Q: The target is a class I SAM-dependent methyltransferase from Methylorubrum: MSDRFSHSGRDYKLILKDIHDFMQPKTYLEIGTREGYTLALASCDSIAVDPFFVIEGNPVGKRKKTFYFQTTSDDFFKNNDPELVLKDKLDFCFLDGLHEWETLLRDFIDTEKCCNKNSIIAVHDCFPSDAAMASRADNGGWWTGDVWKLIPVLKQYRPDLNLFMIDAPPTGLLLITNLNPGSKKLGDEYFSIVQEWRDIELANYGLDKLFSDAQLIPTSSIERREDMSRYFWIS

The starting binder is a nanobody, numbered sequentially along its chain: QVQLQESGGGLVQPGGSLRLSCAASGSTSSINIAGWYRQPPGKQREWVATIFLSGSTLYADSVKGRFAISRDNAKNTVYLQMNDLKPEDTAVYYCNAFVGGKKSWGQGTQVTVSS

A model of the two together, with the target as the first chain:
Amino acid sequence: MSDRFSHSGRDYKLILKDIHDFMQPKTYLEIGTREGYTLALASCDSIAVDPFFVIEGNPVGKRKKTFYFQTTSDDFFKNNDPELVLKDKLDFCFLDGLHEWETLLRDFIDTEKCCNKNSIIAVHDCFPSDAAMASRADNGGWWTGDVWKLIPVLKQYRPDLNLFMIDAPPTGLLLITNLNPGSKKLGDEYFSIVQEWRDIELANYGLDKLFSDAQLIPTSSIERREDMSRYFWIS
Amino acid sequence: QVQLQESGGGLVQPGGSLRLSCAASGSTSSINIAGWYRQPPGKQREWVATIFLSGSTLYADSVKGRFAISRDNAKNTVYLQMNDLKPEDTAVYYCNAFVGGKKSWGQGTQVTVSS
């Protein structure tokens, strides 16, 4: 049983940049913007959500419109409709907010409702390098929280989704497509799913099991525009 | 070591059909994302179709409506049903798949569409 897994290849931000550059989304949503380093990669009309922004650099970037919401993701979705804000469905979304998997699950459910079938939802931190990194509490090192639980939950409850699980430093990158904005599966079963997974720790679930089941894809397989167009189809 | 083996190629008349198969061996892991590519004589290899583990598919415009990619996970095999074949479809067809986290290529199978 392995106590540690190292990610190789291209940093996840380069993959996000390639999606912005090659797939040309018209709309973008980011949850967990904080300093704005990943938001800076976007060139389209965008929504940024974070309860505590600490934006570094140019807050406008290369975008014509950026809508900043300093609030939790739950309150954002409760009080706002991304489609009304951007005047279109979401093409590309990046979920990197609170490192608690229940919040990530709700963010996914809420975000998917606002997308098209061919939209891309990217999720950070689902492939931690060791069990300590995946603890519920921040332990002072690289910290992912328990968001890894999204992977087995989506595989079990939403086998219709395309999960493109990428071996991208530092803690992997999940790309989700073939969305179903009308699906009620996760929402209807939300509380039973949370109860089932609440007390499962990665150390007991098994780091080896997570990674062998995921079969991560190397970043070299999606580094060119033609690679992206063979797997993703935003428009 | 994962090995992908294509089969089902051959000579066929225009308007005819062929079914290509791509079987994975040498691994306990299932085929994840898979695809078909082809290399026409004297030209670069070009993408034909992709199939995801979910069963969803993508096709190059030149083959839409004529070709169908499918999979049988129990046999760890991917198929390409090619209908209404045209001389332009003449090529070596290559299977490509992610198995056990690695992208592998088959050796290729020749498809010739000729009267």

The structures and binding effects discussed here, however plausible, are predictions rather than measurements.

In the binder, F52 in CDR2 rests against target N162 and Y231, while F98 in CDR3 grazes target P218 and Y231. Does F52→M + F98→D bind more tightly or more loosely than the starting design?

A: Far more loosely, by prediction, with no reliable bound arrangement. Losing an aromatic ring or placing a charge beside nonpolar surface could each be responsible.

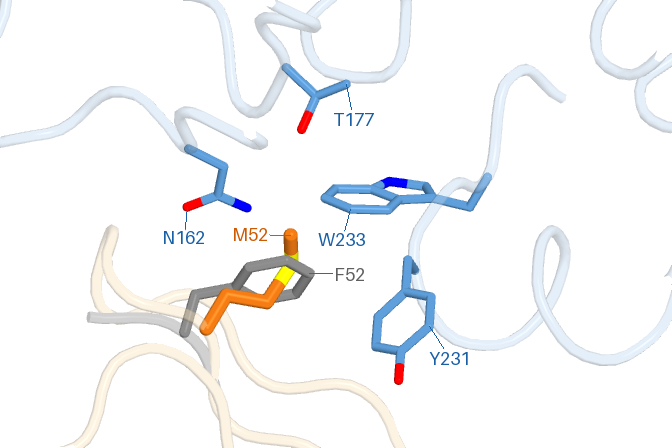
F52→M overlaid on the starting pose, with the old side chain gray, the new one orange, and target N162, Y231 and W233 blue. In every panel, a dashed line is a polar contact in that particular model; a bond that most other predictions lack is treated as absent in the text.

Q: Binder T50 hydrogen-bonds to the backbone of target R230, F98 skims the target, and G100 makes no lasting contact. What is the net effect of T50→H + F98→L + G100→A?

A: A large predicted loss in binding, and no clear placement on the target. Bulkier histidine may break threonine's hydrogen bond, but the three effects cannot be separated.

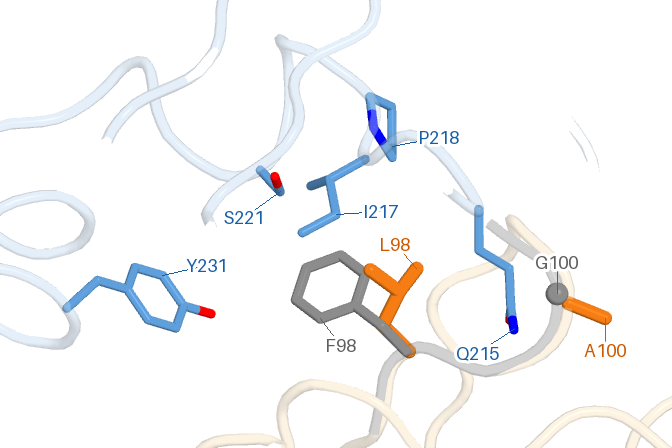
F98→L + G100→A overlaid on the starting pose, near target I217, P218 and Y231.

Q: Would F52→Y alone, changing the ring that lies against target N162 and Y231, bind less well?

A: Yes, it is expected to bind far less well, and its position becomes uncertain. Tyrosine adds only a hydroxyl, which suggests that this spot lacks the room or a hydrogen-bond partner for it.

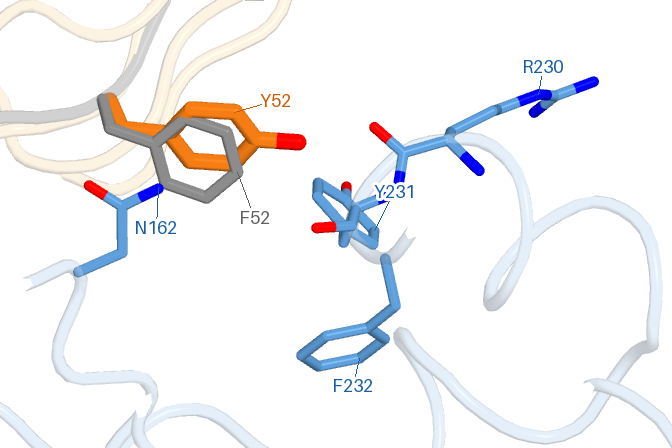
F52→Y overlaid on the starting pose, beside target N162, R230, Y231 and F232.

Q: Binder S56 hydrogen-bonds to target N162, and binder G101 brushes target L216. Is S56→T + G101→S tighter or looser?

A: Much looser in the predictions, with no dependable complex to inspect. CDR3 may need glycine's flexibility at 101, though neither mutation is tested alone.

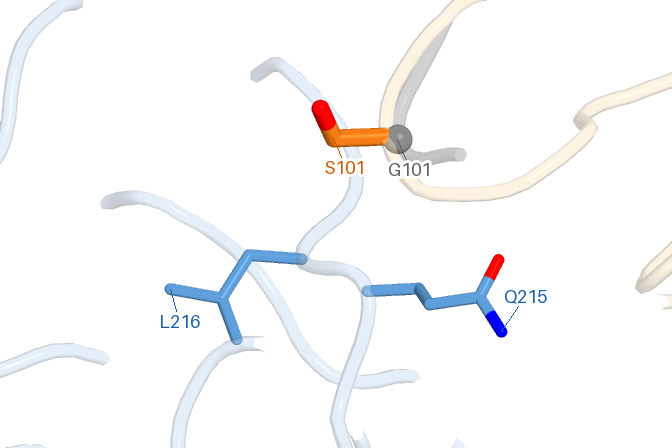
G101→S overlaid on the starting pose, near target Q215 and L216.

Q: What is the net effect of S56→T + F98→P, altering that same serine and the ring that grazes target P218 and Y231?

A: A large computed loss, again without a trustworthy placement. Proline restricts the backbone and could distort CDR3, but threonine may also contribute.

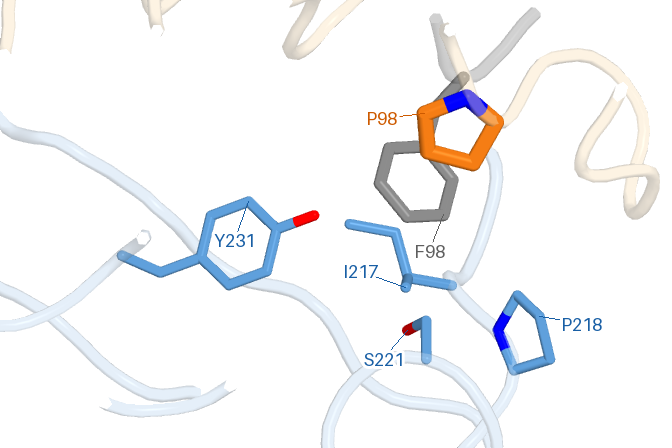
F98→P overlaid on the starting pose, near target I217, P218 and Y231.

Q: Binder I33 in CDR1 nestles against target F164, I217 and Y231. Binder S54 hydrogen-bonds to target N162, and K102 has no regular partner. Would I33→L + S54→N + K102→Q bind less well?

A: Yes, far less well by prediction, and no convincing complex emerges. Leucine's different branching might fit the hydrophobic patch poorly, although this mutant cannot single it out.

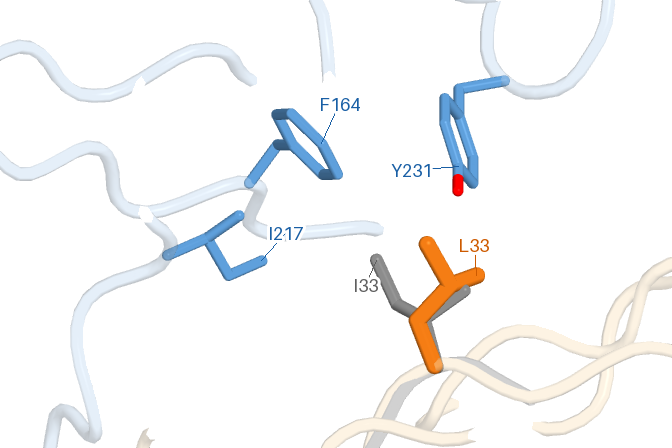
I33→L overlaid on the starting pose, beside target F164, I217 and Y231.

Q: F52→Q + F98→Q replaces two binder rings that touch target Y231, the second only lightly. Does it bind more tightly or more loosely?

A: It is predicted to bind more loosely, with its placement unresolved. Flexible, polar glutamines probably substitute poorly for nonpolar rings here. The starting design remains the current lead.

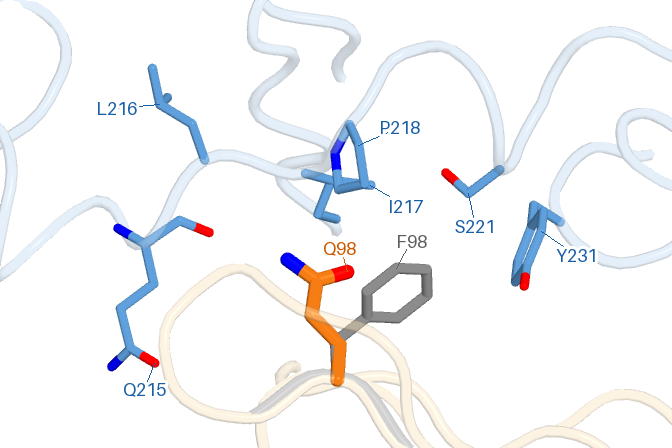
F98→Q overlaid on the starting pose, near target I217, P218 and Y231.

Q: Binder K103 in CDR3 hydrogen-bonds to target Y231. What is the net effect of K103→E?

A: A large gain in predicted binding, making this the current lead. E103 has no persistent target contact, so direct contacts do not explain the gain. Reversing the charge may make the binder more compatible with the target's positively charged R230.

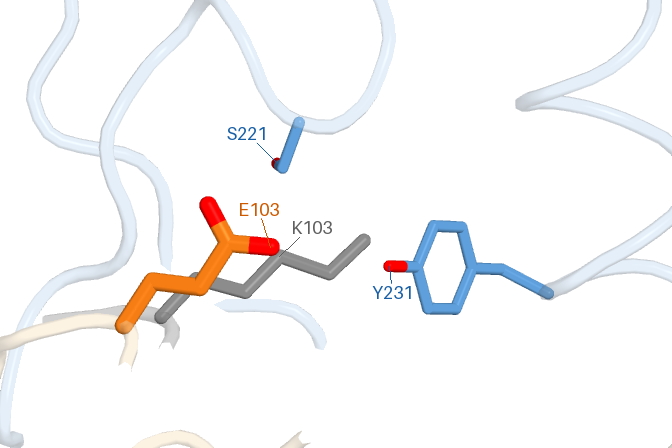
K103→E with target S221 and Y231.

Q: In the current lead, S54 touches target D160 and hydrogen-bonds to N162, while binder L58 lies against target Y231, F232 and W233. Would the CDR2 mutant S54→N + L58→R bind less well?

A: No, it is expected to bind better, and it becomes the current lead. N54 keeps the bond to N162 and adds hydrogen bonds to the target backbone at P159, D160 and L161. R58 still packs against Y231 and F232 and hydrogen-bonds to the backbone of target S229 and F232. Elsewhere, binder L53 now meets target Q215, and binder E103 forms a salt bridge with target R230.

Both longer side chains can donate several hydrogen bonds, which probably suits exposed backbone carbonyls. Their individual shares of the gain are unknown.

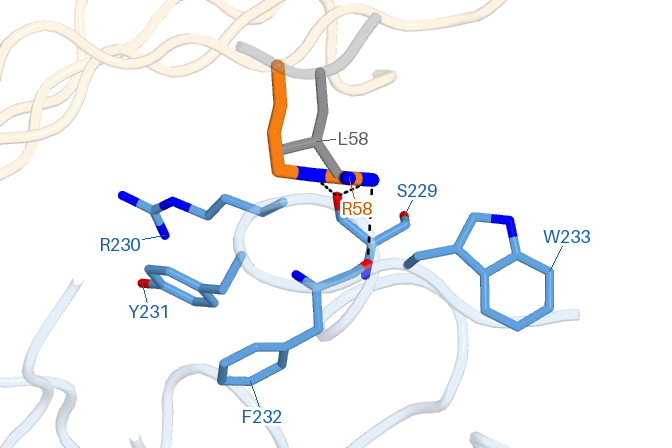
L58→R with target S229, Y231, F232 and W233.

Q: Binder F52 now touches target F164 as well as N162 and Y231. Is F52→Y tighter or looser in this setting?

A: Far looser, according to the predictions, with no well-defined binding position. The same result in two backgrounds strengthens the inference that this site cannot accommodate the hydroxyl.

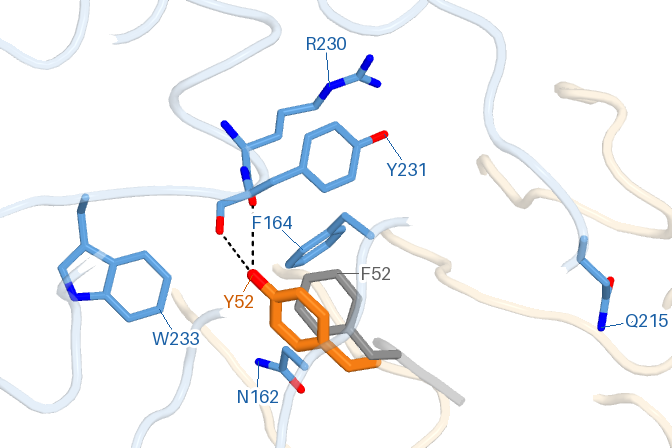
F52→Y with target N162, F164 and Y231.

Q: Binder I33 sits among target F164, Q215, I217 and Y231. What is the net effect of I33→L alone?

A: A large loss in modelled binding. Leucine keeps only I217 and Y231. Binder N54 also loses its bond to target L161, and the salt bridge from binder E103 disappears. Since the two side chains are the same size, shape is the likely cause: moving the branch may shift how the whole binder sits.

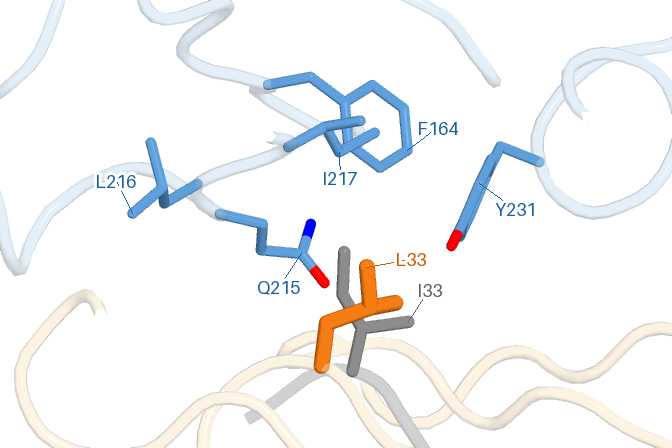
I33→L with target F164, Q215, I217 and Y231.

Q: Binder F98 now rests on target P218. Would F98→I bind less well than the current lead?

A: Yes, less well by prediction. Isoleucine makes only glancing contact with target L216, I217, P218 and Y231, suggesting that the smaller side chain fails to replace the ring's packing in this background.

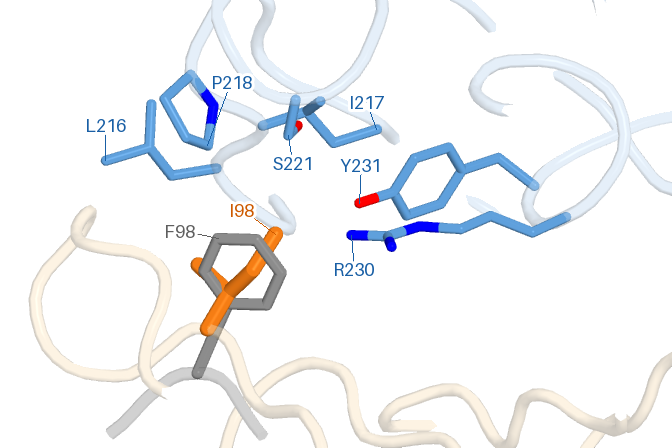
F98→I with target L216, I217, P218 and Y231.

Q: Binder S56 bonds to target N162, F98 rests on target P218, and V99 has no consistent contact. Does S56→T + F98→I + V99→A bind more tightly or more loosely?

A: More tightly, the predictions say, and all three mutations enter the current lead. T56 keeps the hydrogen bond, and A99 has no stable partner either. I98 now packs against target I217 and P218, while binder I33 gives up I217.

Because F98→I alone is unfavorable, one or both companions must matter. Alanine may let CDR3 settle differently, or threonine may steady CDR2.

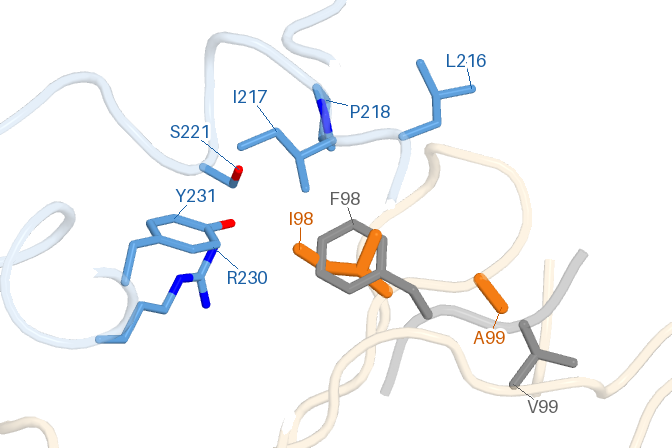
F98→I + V99→A with target I217, P218 and Y231.

Q: Binder L53 meets target Q215 through packing and a backbone hydrogen bond. Binder R58 bonds to the backbone of target S229 and F232 and lies against Y231 and F232. What is the net effect of L53→A + R58→T?

A: A large predicted loss. A53 only skims Q215, and T58 touches just target W233, although binder I33 regains target I217. Both replacements seem too short to maintain the earlier interactions, and either could dominate the loss.

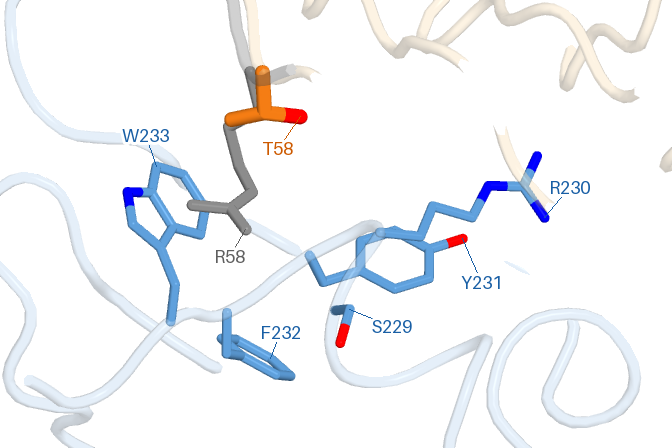
R58→T with target S229, Y231, F232 and W233.

Q: Binder I98 contacts target I217 and P218. Would I98→F bind less well than the current lead?

A: Yes, it is computed to bind less well. Phenylalanine keeps only P218, and binder I33 recovers I217. Binder W47 loses its packing against target S229, while binder N54 and N96 lose hydrogen bonds to target P159 and R230, respectively. With T56 and A99 present, the larger ring may nudge the binder out of position, so the preferred residue at 98 appears to depend on the surrounding sequence.

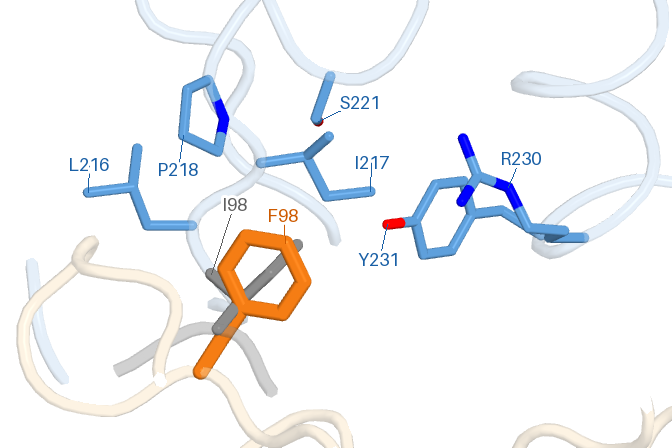
I98→F with target I217, P218, R230 and Y231.

Q: Which design comes out best overall?

A: The one carrying S54→N + S56→T + L58→R + F98→I + V99→A + K103→E. It is predicted to bind far better than the starting design, and its interface is modelled with confidence.

Its sequence is: QVQLQESGGGLVQPGGSLRLSCAASGSTSSINIAGWYRQPPGKQREWVATIFLNGTTRYADSVKGRFAISRDNAKNTVYLQMNDLKPEDTAVYYCNAIAGGKESWGQGTQVTVSS

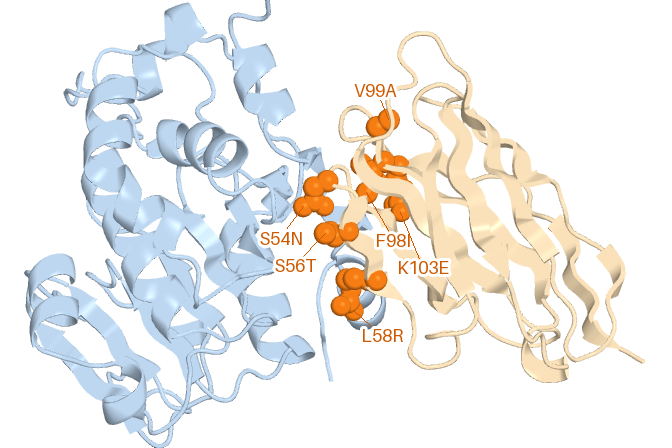
The whole final complex, with the target pale blue, the binder pale orange, and side chains that differ from the start as orange spheres.

Q: What does this target want from a binder?

A: The predictions favor a precisely shaped hydrophobic center, with binder I33 and F52 against target F164 and Y231. Beside it, target I217 and P218 suit a nonpolar residue at binder position 98: isoleucine when T56 and A99 accompany it, phenylalanine with S56 and V99.

Around that center, they favor hydrogen-bond donors long enough to reach the target backbone, namely binder N54 for P159 through L161 and binder R58 for S229 and F232. A small hydroxyl side chain at binder position 56 bonds to target N162, and binder L53 covers target Q215. Target R230 is held by binder Y37, W47, T50, N96 and E103, with glutamate strongly preferred to lysine at 103.

They argue most directly against tyrosine at 52 and leucine at 33, conservative as those mutations look, and against shortening 53 and 58 together. Aspartate, glutamine or proline at 98, histidine at 50 and replacements for the CDR3 glycines also appear in mutants predicted to bind worse, but only alongside other mutations, so the case against each is weaker.